The binder covers a patch of bacterial chloramphenicol acetyltransferase made of one face of a helix and the loops and strands beside it. The patch is rich in lysine and arginine, with acidic residues and exposed leucines among them. The binder is a 63-residue minibinder that meets it with two helices and flanking loops. Every structure and binding effect here is computed rather than measured.

Target sequence: MNSFYNEEELQHIGFKKIGKDIKLSRKASIYNPEIMEIGNNVRIDDFCILSGKIKIGSHIHIAAYCGLWGTEGICIDDFCNLSSRISIYTYSDDYSGLTLTNPCIPDKYKKLDKGGIYINRHVIIGAFSVILPGVEIGEGVAVGAMSLVKNNLKSWRIYAGIPAKELKKRKKDVLKLEREFLKEYQQMQR

Starting binder: SSFLDKPNPSGMDYLRAAYLEMLARGIDPEKAGAIWDAAVDYSDDEDVPKELGKGIYDFVMSQ

Folding the sequences together gives this model.
């Protein structure tokens, strides 16, 4: 079954910017598309929720059941691969017991932890992982499944765990493949 | 180049822009690729230094 919007339907959604070769599932929920940007060659699968200020680059897959809560801004740069059931929060309630919580409560009773999230090029994130407010994930980072990312991650490393900890360096061979891909993809668009 | 359409381009962003510019000017893809590979290999396990990437880009644009 092909659940993806056709071109006319994609344009009708009203994204701020949208490129070519987009596979966006009709079963995804898109809130505030007028402030969202999507590059080229992007696939977003069933039951994803995209809300708020979100900028998605090119050559990206966002697998099923991902939640992108982008009130404070989410940027996902080129060649990223988000596995299924990943949650990305740009805001979070105060868990200390000092304030009231949840979206049904007026802001004057709450103290939200807020911060934009930047996921750099060639990042791969394992299924069921959680990204907390204000995190920047460096280029080429790999995050293992079921990880909690609450701090910035240094480029070209592999992280995993709760909270995510550096396991080892990641090889940069993908960059040489990127240059060949960019050459060939540009030719195919002509 | 779209790689440079952000507030703080990385060394790798400059390298990407330089590579595509070399291809657009008809420079031999093997030579353009060798420059890319050399810069990536120089940086070993780290990011391409901004000074290196920008230096390559500026040189290409000055031609």
């Amino acid at each position: 079954m092909n659940s993806f919007y056709n071109e006319e339907e994609l344009q009708h959604i009203g994204f701020k910017k949208i490129g070519k070769d987009i596979k966006l599932s009709r079963k995804a929920s898109i809130y505030n598309p007028e402030i969202m940007e999507i590059g080229n060659n992007v696939r977003i699968d069933d039951f994803c929720i995209l809300s708020g200020k979100i900028k998605i680059g090119s050559h990206i897959h966002i697998a099923a059941y991902c939640g992108l809560w982008g009130t404070e801004g989410i940027c996902i740069d080129d060649f990223c691969n988000l596995s299924s059931r990943i949650s990305i929060y740009t805001y979070s309630d105060d868990y200390s017991g000092l304030t009231l919580t949840n979206p049904c409560i007026p802001d004057k009773y709450k103290k939200l932890d807020k911060g934009g999230i930047y996921i750099n090029r060639h990042v791969i994130i394992g299924a069921f992982s959680v990204i907390l407010p204000g995190v920047e994930i460096g280029e080429g980072v790999a995050v293992g499944a079921m990880s909690l990312v609450k701090n910035n991650l240094k480029s070209w490393r592999i992280y995993a765990g709760i909270p995510a900890k550096e396991l080892k360096k990641r090889k940069k061979d993908v960059l040489k493949l990127e240059r060949e891909f960019l050459k060939e993809y540009q030719q195919m668009q002509r | 180049s779209s790689f440079l359409d952000k507030p703080n381009p990385s060394g790798m962003d400059y390298l990407r822009a330089a590579y595509l510019e070399m291809l657009a000017r008809g420079i031999d893809p093997e030579k353009a690729g060798a420059i890319w590979d050399a810069a990536v290999d120089y940086s070993d396990d780290e990011d391409v230094p901004k000074e290196l990437g920008k230096g390559i880009y500026d040189f290409v644009m000055s031609q």

Each candidate is compared with the parent sequence, the best design up to that point.

Q: What does W36L do in the binder's second helix?

A: Predicted binding is weaker, and the parent sequence stays. W36 hydrogen-bonds to the backbone of target L175 and lies against L175, E178, R179 and L182. Leucine is smaller and its side chain cannot donate that bond, which may explain why the candidate has no reliable placement.

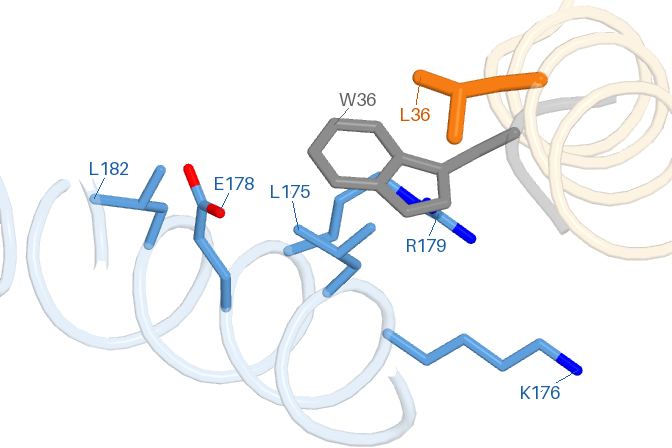
W36L near target L175, E178, R179 and L182, with the old side chain gray, the new one orange and target residues blue. These views use one predicted model apiece and draw its polar contacts as dashes; the text follows the consensus of the predictions, so the two can differ.

Q: How does R16I, in the first helix, fare?

A: It is predicted to boost binding and enters the parent sequence. Arginine forms salt bridges with target E139 and E178 but sits near the positive R121. Isoleucine only grazes R121, E178 and L182, while binder M12 gains contact with R121. Relief from charge repulsion may outweigh the lost salt bridges.

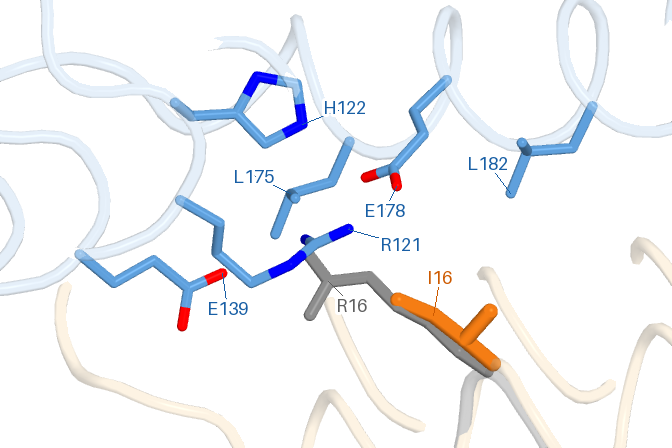
R16I with target R121, E139, E178 and L182.

Q: What about P29M in the second helix?

A: This candidate is inferior by the score and is set aside. Both side chains rest on target K183, so the contacts do not explain the difference.

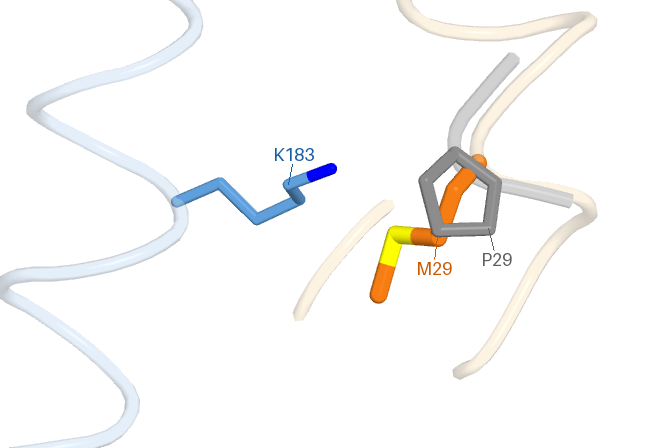
P29M beside target K183.

Q: What happens with L23R in the first helix plus E46H in the final loop?

A: Predicted affinity is far lower, and neither is kept. The model cannot place this candidate with confidence. Binder L23 normally leans on target K183, while E46 pairs with target R157 and has a backbone hydrogen bond with K172. Either a positive charge near K183 or the loss of an acid could be responsible.

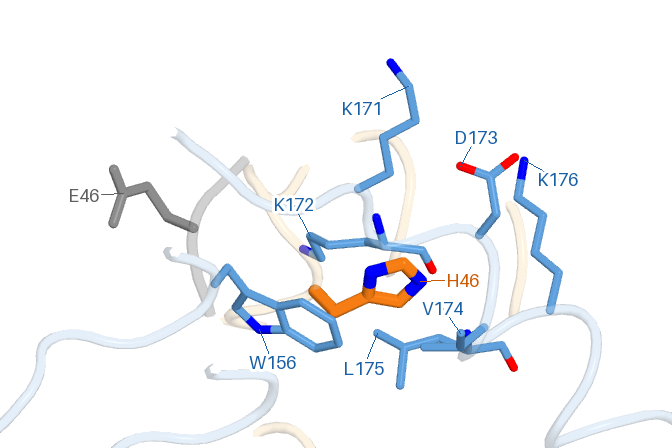
E46H overlaid on the parent's pose, near target W156, K171 and K172.

Q: How does D37F affect the second helix's binding?

A: It is predicted to destabilize the complex greatly and is dropped. Aspartate touches target K176 and forms a salt bridge with R179. Phenylalanine brings bulk without charge to this basic spot, a plausible reason that no dependable pose emerges.

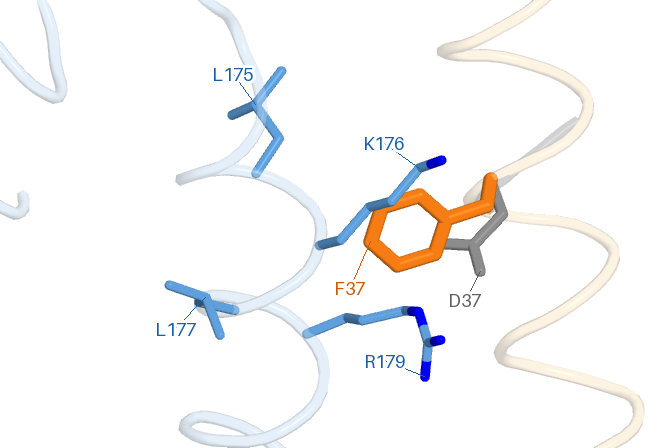
D37F overlaid on the parent's pose, beside target K176 and R179.

Q: What follows from M12L in the first helix?

A: Predicted binding is weaker, so methionine stays. Leucine touches the same target residues, R121, E139 and L175, while binder I16 gains contact with R121 and W36 loses contact with L182. The branched side chain may disturb nearby packing.

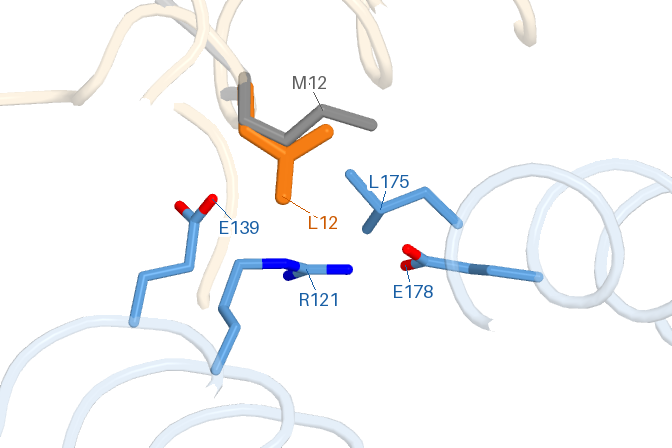
M12L among target R121, E139, L175 and E178.

Q: And W36V?

A: It is predicted to diminish binding sharply and is discarded. Valine merely brushes target R179, giving up tryptophan's broad packing and its hydrogen bond to L175. As with leucine, a smaller aliphatic side chain seems unable to fill this site.

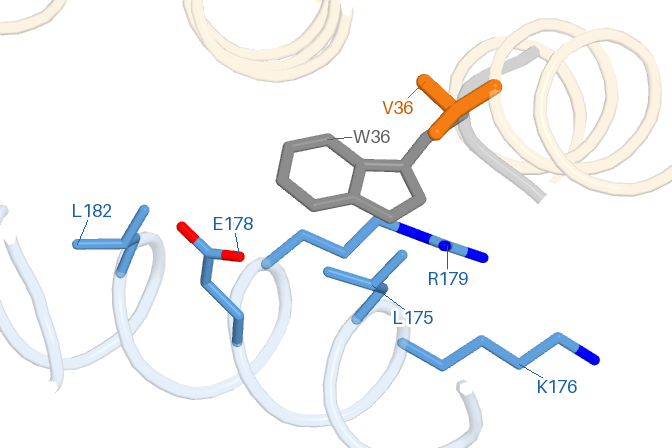
W36V facing target L175, E178, R179 and L182.

Q: What comes of W36Y together with D47P in the final loop?

A: The candidate is superior by the score, and both substitutions carry forward. Tyrosine keeps the hydrogen bond to the target's L175 backbone and packs against L175 and R179. Proline trades aspartate's hydrogen bonds to target S155 and W156 for packing on them, and removes a negative charge near target E139. Binder K6 also gains a salt bridge with target D78. Neither substitution is tested alone, so the credit cannot be divided.

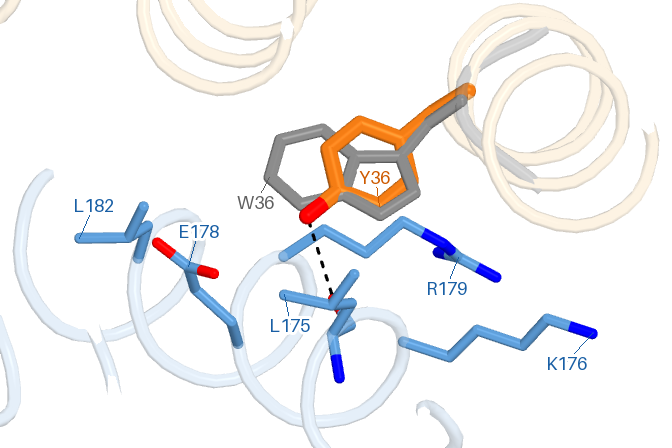
W36Y facing target L175, E178, R179 and L182.

Q: How does S43A, at the end of the second helix, compare?

A: Predicted affinity is about the same, and serine stays. Alanine loses the hydrogen bond to target K172 and hardly reaches that residue, suggesting that the bond contributes little.

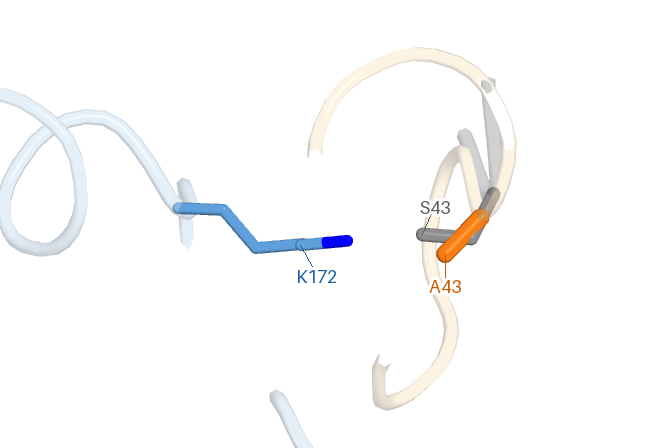
S43A beside target K172.

Q: What do P29F and D41N do together in the second helix?

A: Predicted binding is much weaker, and both are left behind. The candidate's position on the target is uncertain. Binder P29 now makes only a glancing contact with target K183, whereas D41 forms a salt bridge with K176 that neutral asparagine cannot. The lost charge, the new ring or both may be to blame.

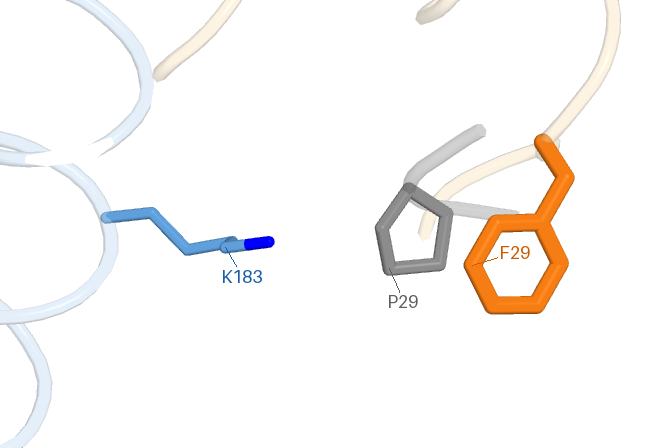
P29F overlaid on the parent's pose, beside target K183.

Q: What is the effect of Y19H in the first helix?

A: It is far inferior by the score, so tyrosine remains. Both rings lie against target R179, though binder K6 loses its salt bridge with target D78. The contacts hardly account for so large a drop.

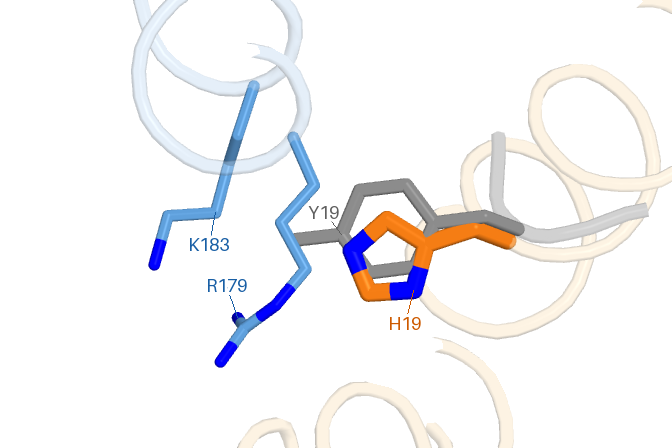
Y19H near target R179 and K183.

Q: How does V40M fare in the second helix?

A: Predicted affinity is much lower, and valine is retained. Methionine still touches target L175, but the position loses its backbone hydrogen bond with K172. Binder M12 comes away from L175 and I16 from E178, while L20 gains contacts with L182 and Q186. The longer side chain appears to shift the binder.

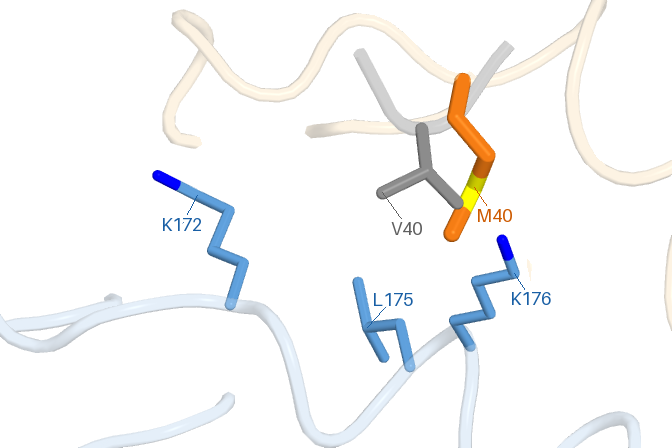
V40M beside target K172, L175 and K176.

Q: What about I16Y?

A: This substitution is predicted to diminish binding greatly and is rejected. Isoleucine now rests on target E178, and with tyrosine no trustworthy pose is found. Since isoleucine also beats arginine, the position seems to prefer a compact side chain.

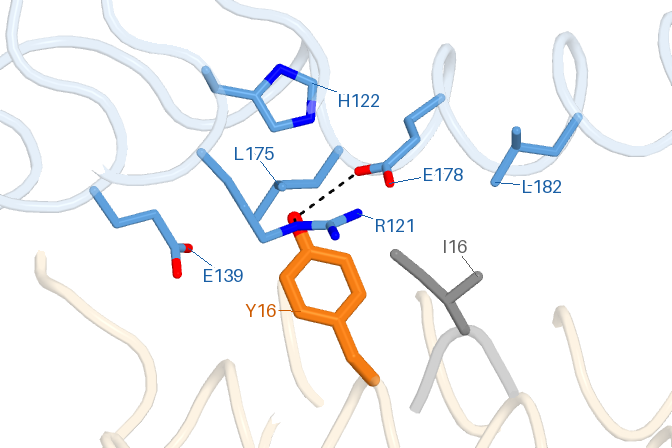
I16Y with target R121, E139, E178 and L182.

Q: What happens when M12D accompanies D37F?

A: The pair is predicted to destabilize the complex severely, leaving the parent sequence unchanged. No convincing pose remains. Aspartate replaces a methionine that touches target R121, E139 and L175, and phenylalanine again removes the acid that pairs with R179. D37F causes a large drop alone, so little can be concluded about M12D.

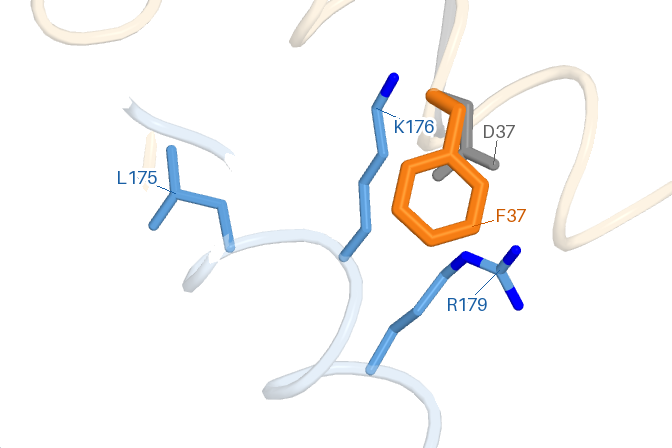
D37F overlaid on the parent's pose, near target L175, K176 and R179.

Q: And M12Q?

A: Predicted binding is stronger, and glutamine joins the parent sequence. It loses contact with target E139, keeps R121 and L175, and adds a hydrogen bond to E178. Binder I16 and L20 gain packing on target R179 and L182, respectively. An unbranched chain with a polar tip probably suits this mixed surface better than methionine or leucine does.

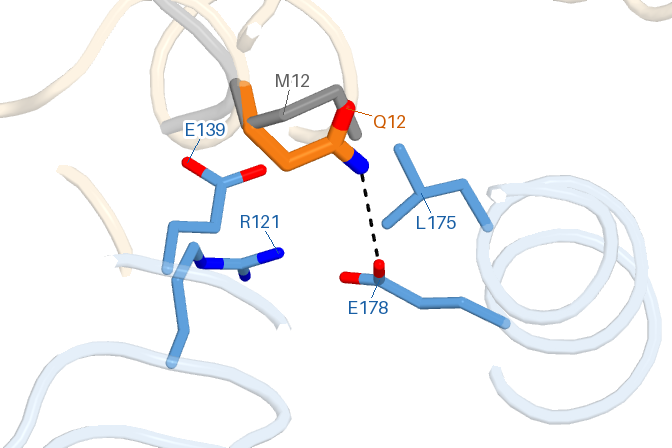
M12Q among target R121, E139, L175 and E178.

Q: What does F3L do in the binder's opening loop?

A: Predicted affinity is lower, so phenylalanine stays. Its ring lies against target D78 and L182, whereas leucine only skims D78 and R121. The salt bridge from binder K6 to D78 also disappears, suggesting that the ring helps seat this loop.

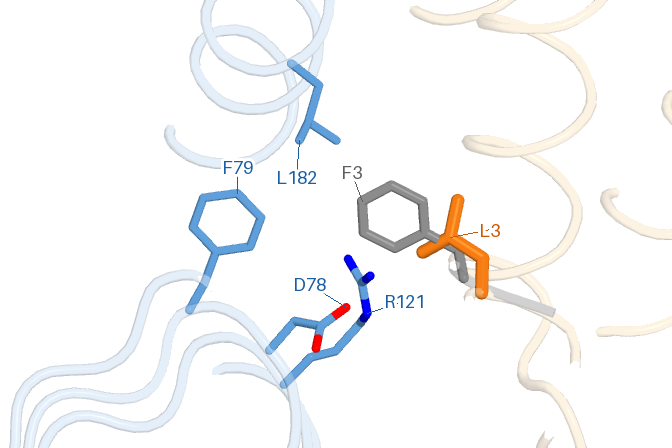
F3L near target D78, F79, R121 and L182.

Q: How does D44T, in the loop after the second helix, compare?

A: Predicted binding is essentially unchanged, and aspartate is kept. Both residues have a backbone hydrogen bond with target K172, which probably explains why the side chain matters little.

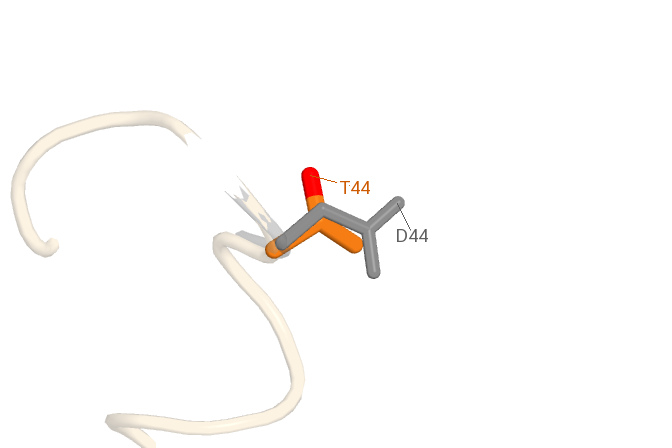
D44T, with no target residue close enough to be drawn.

The best design overall carries M12Q, R16I, W36Y and D47P. Its interface is modelled with confidence, and its predicted binding is far stronger than that of the starting binder.

Final binder: SSFLDKPNPSGQDYLIAAYLEMLARGIDPEKAGAIYDAAVDYSDDEPVPKELGKGIYDFVMSQ

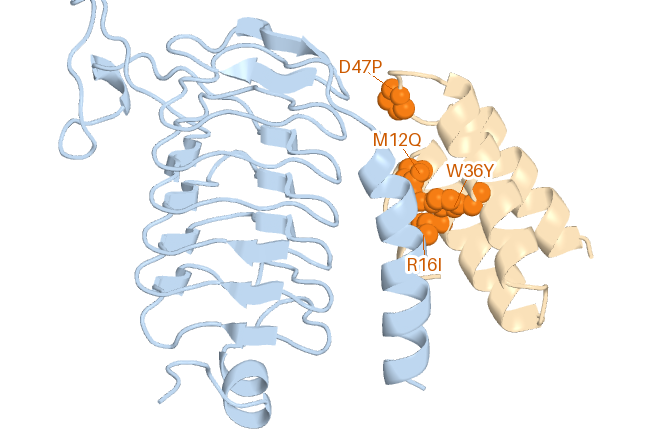
The final complex, with the target pale blue, the binder pale orange and the side chains that differ from the start as orange spheres.

The predictions favor a binder fitted closely to the target helix around L175, E178, R179 and L182. Binder position 36 does best with an aromatic residue that can hydrogen-bond to the L175 backbone. Position 40 favors valine, position 16 a compact, uncharged isoleucine, and position 12 a glutamine that reaches E178. Tyrosine at 19 and phenylalanine at 3 are preferred to the smaller replacements tried.

Around this core, the predictions favor an acid at binder position 37, facing target R179. Binder D41 and E46 likewise pair with target K176 and R157, and P47 rests on S155 and W156, although these positions change only in combinations. Positions 43 and 44 tolerate the substitutions tried. The changes to avoid are smaller aliphatic residues at 36, bulkier ones at 16 or 40, leucine at 12, methionine at 29, and a hydrophobic ring in place of the acid at 37.